Tuning a two-helix minibinder against archaeal Rpo4

A lone tyrosine stands out at this binding site, on a helical surface where leucines, isoleucines and valines are bordered by charged side chains. The target is Rpo4, a DNA-directed RNA polymerase subunit from a Thermoprotei archaeon, and the binder has 72 residues. All structures and binding outcomes here are computer predictions, with nothing measured.

Target sequence: MSLKILEVKELTLPEVRKLLEERGKTGELNRMQRITLDYLSKFSKLDADHAVKLKEELIEKHGISMFAAVQIVNILPKTVEELRTILAKEGKVFTEEDLKAILDTISKYASSSAKEEEQQ

Starting binder: GDDDEDEEIEEAIQNLFKQKKDLEKIINALIKERKAKGSSEESDKEFKKTYSNLMKHYKGLEDLLMALQKDQ

Predicted complex (target, then binder):
Amino acid sequence: MSLKILEVKELTLPEVRKLLEERGKTGELNRMQRITLDYLSKFSKLDADHAVKLKEELIEKHGISMFAAVQIVNILPKTVEELRTILAKEGKVFTEEDLKAILDTISKYASSSAKEEEQQ
Amino acid sequence: GDDDEDEEIEEAIQNLFKQKKDLEKIINALIKERKAKGSSEESDKEFKKTYSNLMKHYKGLEDLLMALQKDQ
């Protein structure tokens, strides 16, 4: 018995891209899948492994909801104002220090992805 | 099997519609807050930068989802 309605599944754009790339290794993508992958190949810059780690840290360390964490990973905000805007609907109040710590976390995973790519 | 993977992918694509809607709500809240508050030269610059970046992501999602619906 599957209780999929009780399981909240929110994948970031890099995660959806990886899902489609892996599916394409086992067969031909259908038309909707092909269109989606073509789009995501243009816009998804963070690799899936770093996207998952960033999403998890945003939720676990910074108390951000799953929905807001997904938006943050997709957008990769670089300023306090961008981040504050994305978090405006959260029930938690984020101080400027909280927001700067979150930006540091975002930068950590964005920098790690770029450095890992060049060193390999 | 393949049916399970395609079902998972379909659910993920359907969730992108929700993600677009959530981002739209974020952008609309930003616009509403801006209209309710006075402005300064610096706050105008920060608003325009934030709005432009969020709209770029929103438009990308909108373009994808419209393409998927038109091919139905």

Mutations always refer to the binder. Each candidate is built on and compared with the baseline, meaning the best design so far.

The first candidate combines Q19K and T50R. Binder Q19, in helix 1, hydrogen-bonds to target N74 and the L11 backbone and rests against V70, while T50, in helix 2, meets target E82 and T85. This variant is predicted to be a far weaker binder than the baseline. R50 gains a salt bridge to target E81, but K19 keeps only the L11 bond. Lysine cannot both donate and accept hydrogen bonds as an amide does, which may be the trouble.

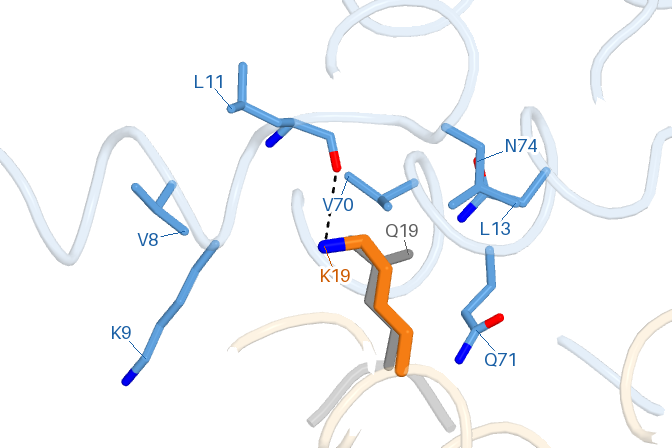
Q19K near target L11, V70, Q71 and N74, with the old side chain gray, the new one orange and target residues blue. In every panel, a dashed line is a polar contact in that particular model; a bond that most other predictions lack is treated as absent in the text.

Q19K appears again with L23F, at a leucine that only grazes target Q71 and I75. One would expect this variant to bind much more weakly than the baseline. F23 reaches target N74 and I75, but K19 again lacks the N74 bond. The shared lysine is the natural suspect, though it is never tested alone.

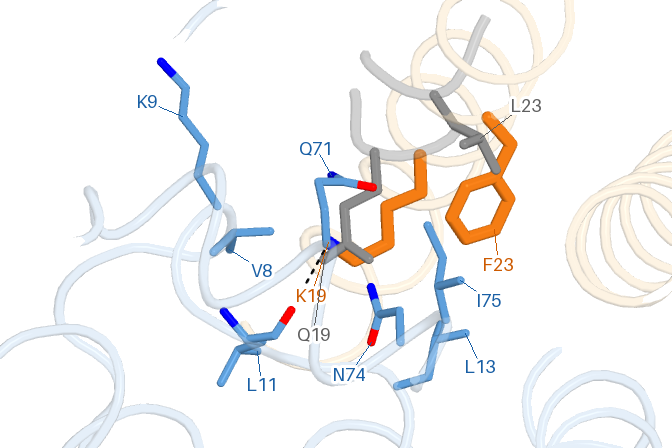
Q19K and L23F beside target L11, L13, N74 and I75.

Next come E8D, L16F and K49Y. Binder E8 lies against target L19, L16 brushes target L13, V16 and T36, and K49 skims target T79 and E82. The model makes this a weaker hit than the baseline. Both new rings make closer contact, but D8 moves to target V8, and binder K18 loses its salt bridge to target E10. The added bulk may displace helix 1.

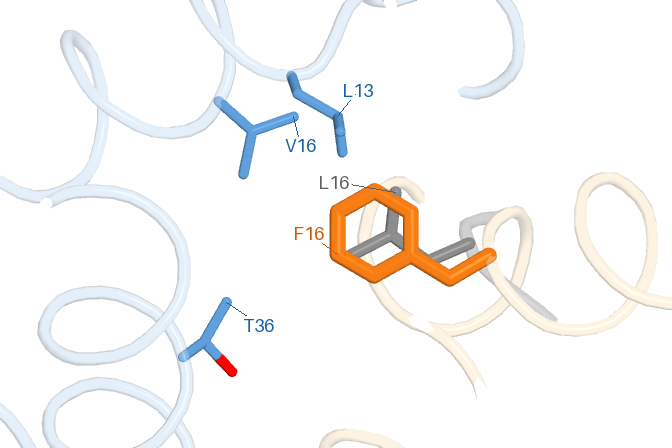
L16F with target L13, V16 and T36.

L54T and L61R change two helix 2 leucines, the first resting on target I75 and the second just reaching target L13. The predicted effect on binding is severely detrimental. The model cannot place this binder reliably, so there are no new contacts to read. Polar groups facing greasy residues are a plausible cause.

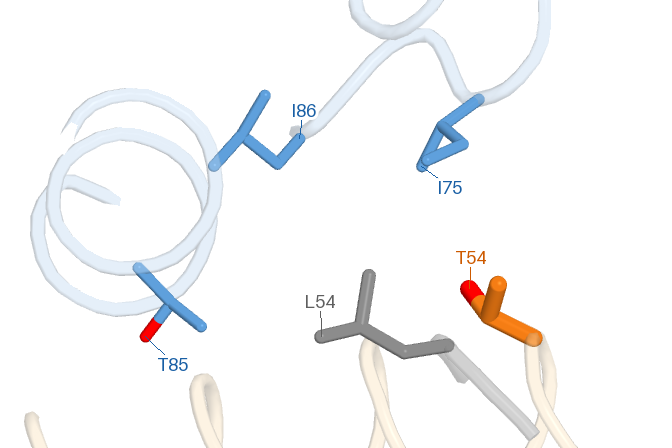
L54T, laid onto the earlier design's pose, near target I75, T85 and I86.

The next candidate pairs A29N with L68V. Binder A29 has no lasting partner, and L68 sits against target M32 and I35. With these in place, the binder is predicted to outperform the baseline. N29 reaches target K89, V68 keeps M32, and binder D71 gains a hydrogen bond to the M32 backbone. The smaller valine may let the helix end settle, though either mutation could be responsible. Both carry forward into the new baseline.

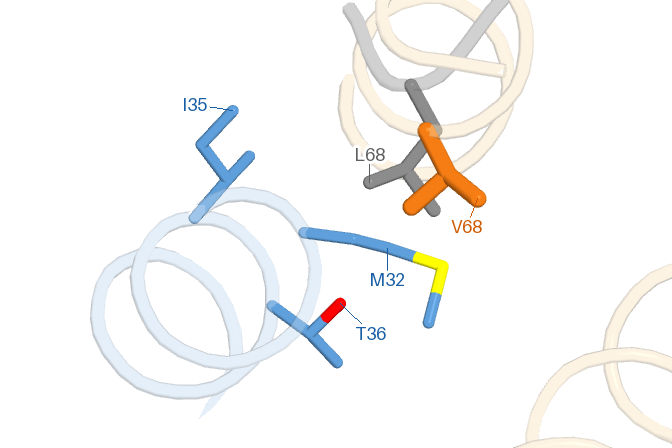
L68V beside target M32, I35 and T36.

I13L, Q19M and D71I follow. Binder I13 touches target T36, Q19 holds its hydrogen bonds, and D71 forms a salt bridge with target R31. This variant is a much weaker binder than the baseline in the model. L13 and I71 both find contact with target M32, but the R31 salt bridge goes, as do the bonds from position 19 to target L11 and N74. Methionine has glutamine's reach without its polar tip, again pointing toward that amide.

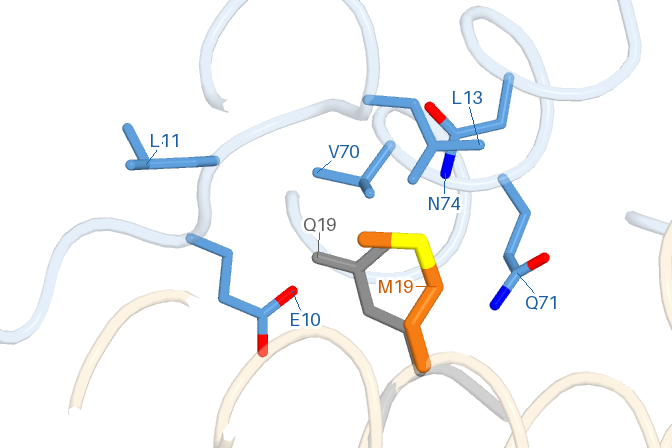
Q19M among target L11, L13, V70, Q71 and N74.

N15Y and N29E replace asparagines that touch target E10 and K89, respectively. One would expect weaker binding than the baseline. E29 makes a salt bridge with K89, while Y15 shifts to target K9 and the bridge from binder K18 to target E10 disappears. A new charge pair evidently does not guarantee a net gain.

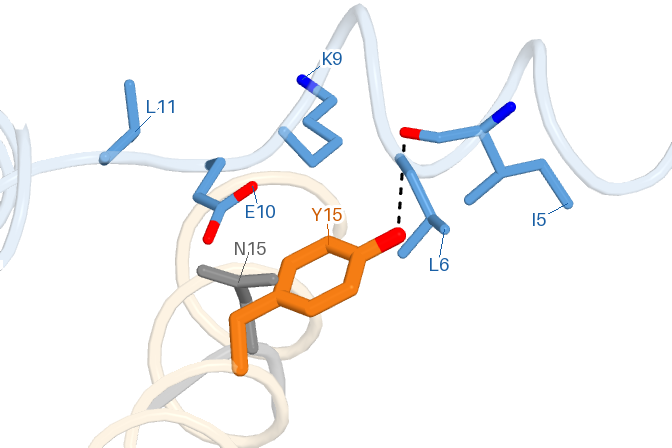
N15Y beside target K9, E10 and L11.

Then come N53Q and A67V. Binder N53 hydrogen-bonds to target E82, and A67 sits just within reach of target I35 and Y39, the site's tyrosine. The computed result is a hit comparable to the baseline, which stays. Q53 bonds to the target I75 backbone instead, and V67 takes up target I35 as binder D71 loses it. These look like even trades.

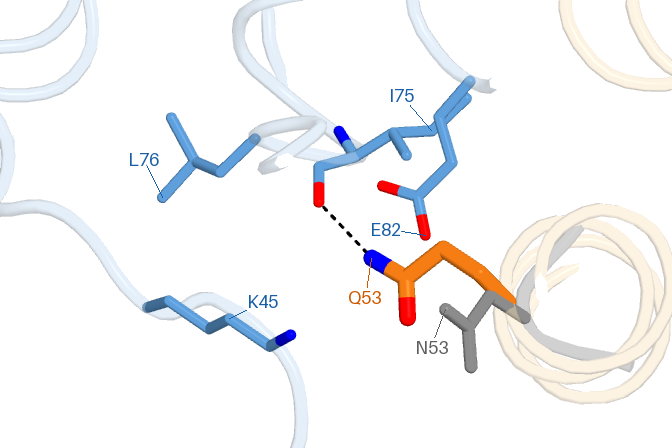
N53Q near target I75, L76 and E82.

I26V and T50V introduce two valines. Binder I26 contacts target Q71, T85 and I86, and T50 contacts target E82 and T85. The predicted effect is neutral, and neither is kept. V26 retains only T85, while V50 adds target E81. Valine is shaped much like threonine, so shape may matter more than the hydroxyl at position 50.

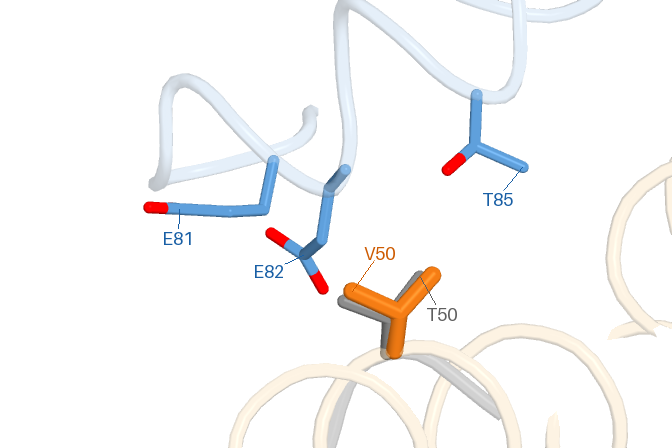
T50V against target E81, E82 and T85.

Another candidate carries I9N, I13H and A67W. Binder I9 nestles among target L19, L20, R23 and Q33, I13 meets target T36, and A67 lies near target I35 and Y39. With these in place, the binder is predicted to underperform the baseline badly. No dependable bound arrangement emerges. Polar side chains may be unwelcome on this hydrophobic face of helix 1, or the tryptophan may not fit.

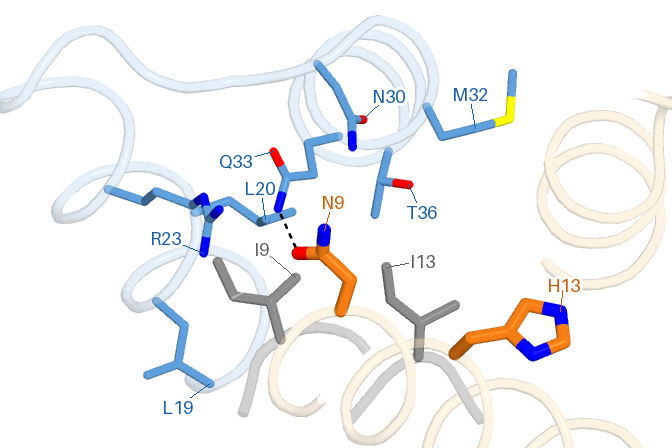
I9N and I13H near target L19, L20, R23, Q33 and T36.

L54K and D63P both fall in helix 2, where L54 touches target I75 and T85 and D63 touches target Y39. This variant is modelled as a far weaker binder than the baseline. K54 forms a salt bridge with target E82 and P63 loses contact. The binder shifts, with its Q19 leaving the target L11 backbone for Y39. The new charge could be pulling it out of place, but a mid-helix proline is also suspect.

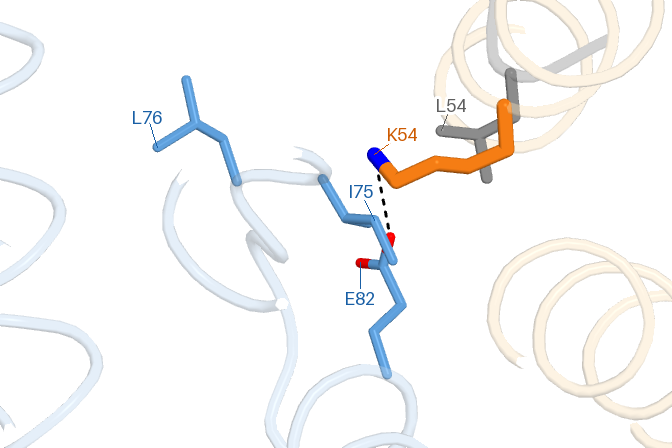
L54K, with the old binder laid onto the new pose, near target I75, L76 and E82.

Next are N15S, G60P and L64N. Binder N15 touches target E10, G60 hovers near target Y39 and F43, and L64 contacts target T36, Y39 and L40. One would expect binding about as tight as the baseline's, and the baseline stands. S15 makes only faint contact and N64 keeps just Y39, but P60 meets both aromatic rings and binder L61 joins in at Y39. Those gains may offset the losses.

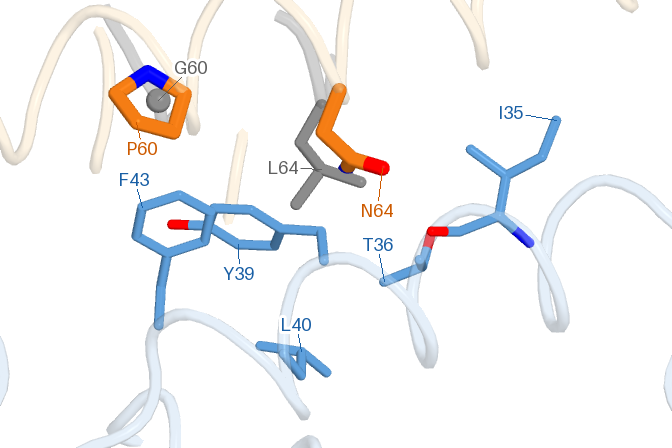
L64N and G60P facing target T36, Y39, L40 and F43.

E8D, N15D and L54R alter residues that touch target L19, E10 and the I75/T85 pair, respectively. The prediction is a much weaker hit than the baseline. D8 moves to target V8, D15 hardly reaches E10, and R54 bonds to target E82 and the backbone of I75 and L76. The binder shifts, again sending its Q19 to target Y39. Seeing this without a proline strengthens the case against a positive charge at 54.

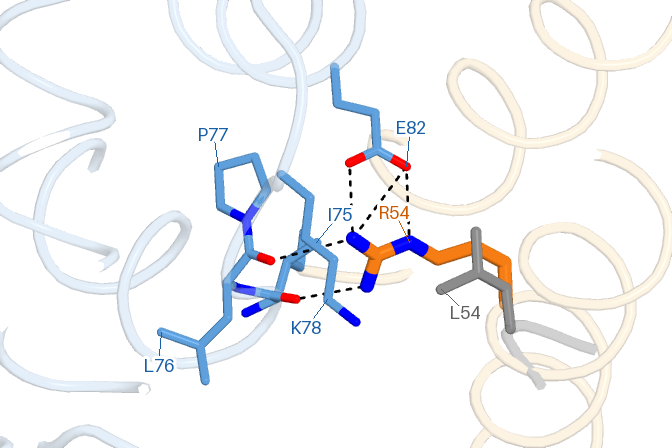
L54R, with the old binder laid onto the new pose, near target I75, L76 and E82.

D2G, E11Q and A12W sit early in helix 1. Binder D2 touches target R23, E11 has no regular partner, and A12 faces target V16. The computed effect on binding is detrimental. G2 mostly lets go, Q11 stays free, and W12 reaches target L11 and L19 while binder E8 and I9 both lose L19. The tryptophan seems to crowd out its neighbors.

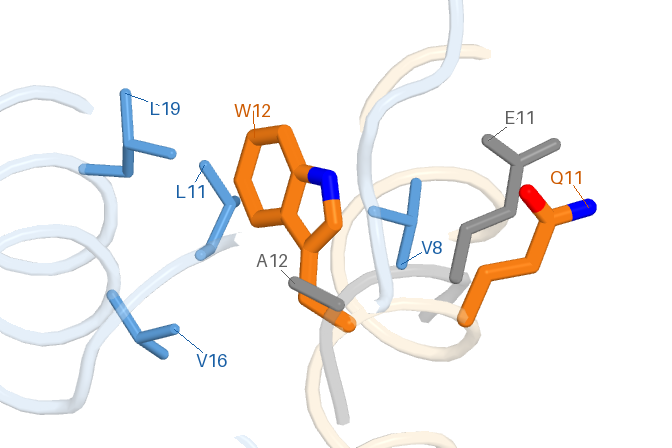
A12W and E11Q near target V8, L11, V16 and L19.

The following candidate has E5Q, I9A and D71Y. Binder E5 pairs with target R23 and hydrogen-bonds to T26, I9 fills the patch around target L19 and L20, and D71 pairs with target R31. With these in place, the binder is predicted to match the baseline, so none is adopted. Q5 keeps the T26 bond, A9 retains only target Q33, and Y71 lies against target R31 and I35. The contacts do not explain why giving up so much costs so little.

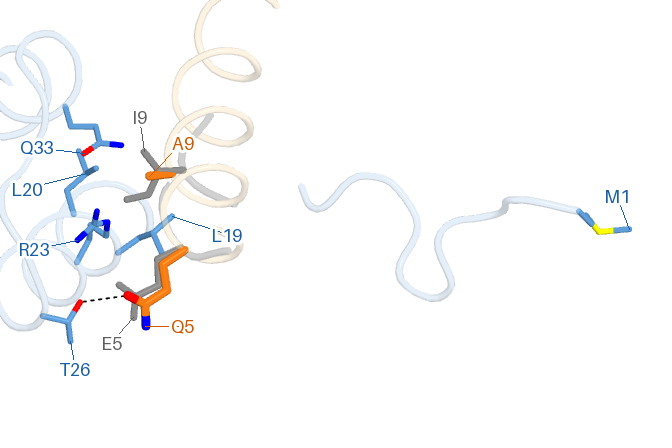
I9A and E5Q near target L19, L20, R23, T26 and Q33.

Q14M, L64N and D71L come next. Binder Q14 makes no consistent contact, L64 touches target T36, Y39 and L40, and D71 has its salt bridge to target R31. This variant is predicted to be a stronger binder than the baseline. M14 stays clear of the target, N64 keeps Y39, and L71 lies against target R31, M32 and I35. Binder L61 and A67 gain target Y39 and I35, respectively. Leucine plausibly suits arginine's nonpolar stem and its greasy neighbors, but no mutation is isolated. All three enter the new baseline.

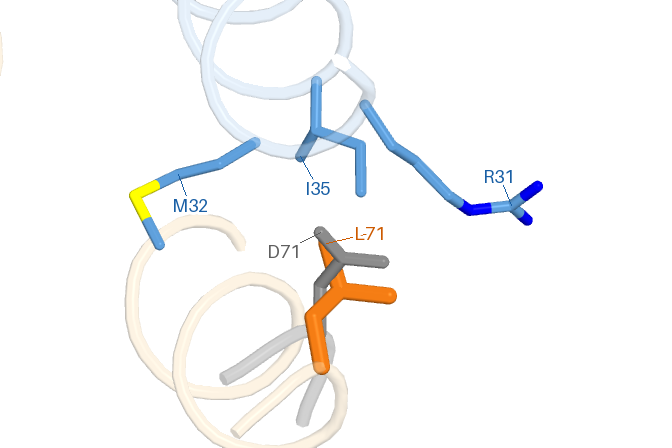
D71L against target R31, M32 and I35.

D4P changes a residue with no stable target contact, and Q19N shortens the glutamine bonded to target L11 and N74. One would expect this pair to bind more weakly than the baseline. P4 remains out of contact, and N19 keeps only the bond from its own backbone to target Q71. The amide is probably now too short to span the gap.

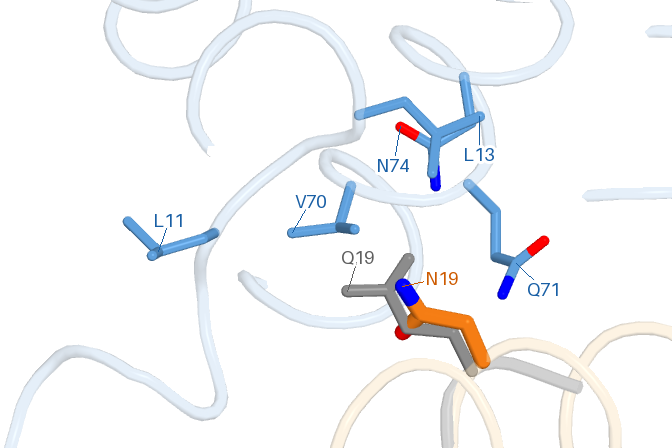
Q19N among target L11, V70, Q71 and N74.

E8H and G60F replace a glutamate that pairs with target K9 and touches L19, and a glycine close to target Y39 and F43. This comes out as a weaker predicted hit than the baseline. H8 moves to target V8, giving up the salt bridge. F60 reaches target L13, L40 and F43, but binder L61 and A67 lose their contacts, so the ring may prop helix 2 away.

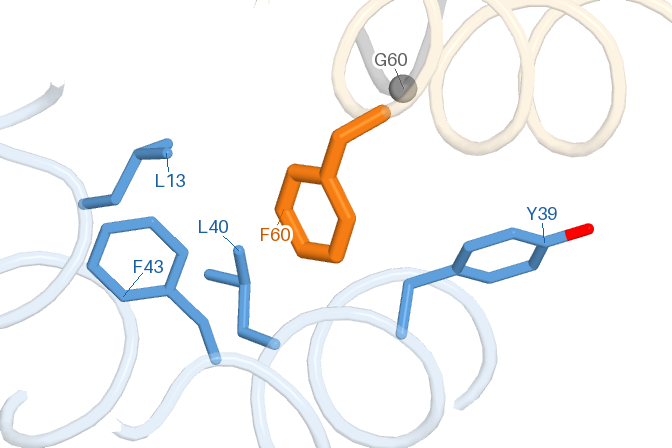
G60F beside target L13, Y39, L40 and F43.

The best design overall carries Q14M, A29N, L64N, L68V and D71L. It is predicted to bind better than the start, with a confidently modelled interface.

Final binder: GDDDEDEEIEEAIMNLFKQKKDLEKIINNLIKERKAKGSSEESDKEFKKTYSNLMKHYKGLEDNLMAVQKLQ

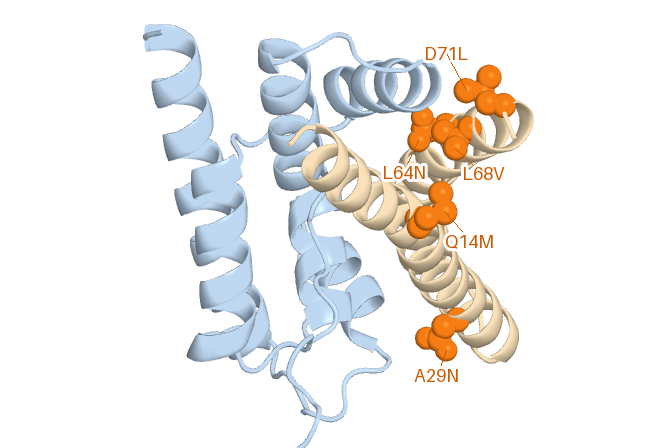
The final complex, with the target pale blue, the binder pale orange and side chains changed from the start as orange spheres.

The predictions favor glutamine at binder position 19, bridging the target L11 backbone and N74, and leucine at 54, against target I75. Every candidate replacing either loses ground, although always with other mutations present. They also favor modest nonpolar side chains at 13, 68 and 71, covering the target's R31, M32, I35 and T36 patch, with L61 and N64 against target Y39.

Around the edges, the favored design keeps binder D6, E8 and K18 paired with target R23, K9 and E10, and N29 beside target K89. Position 9 covers target L19 and L20 with isoleucine, though one combination tolerates alanine, and 26, 50, 53 and 67 accept conservative swaps. The predictions argue against a positive charge at 19 or 54 and, less firmly, against large rings at 12, 15, 16 or 60, or polar residues at both 9 and 13. New contacts seem to help only when the existing ones at binder positions 19 and 54 stay in place.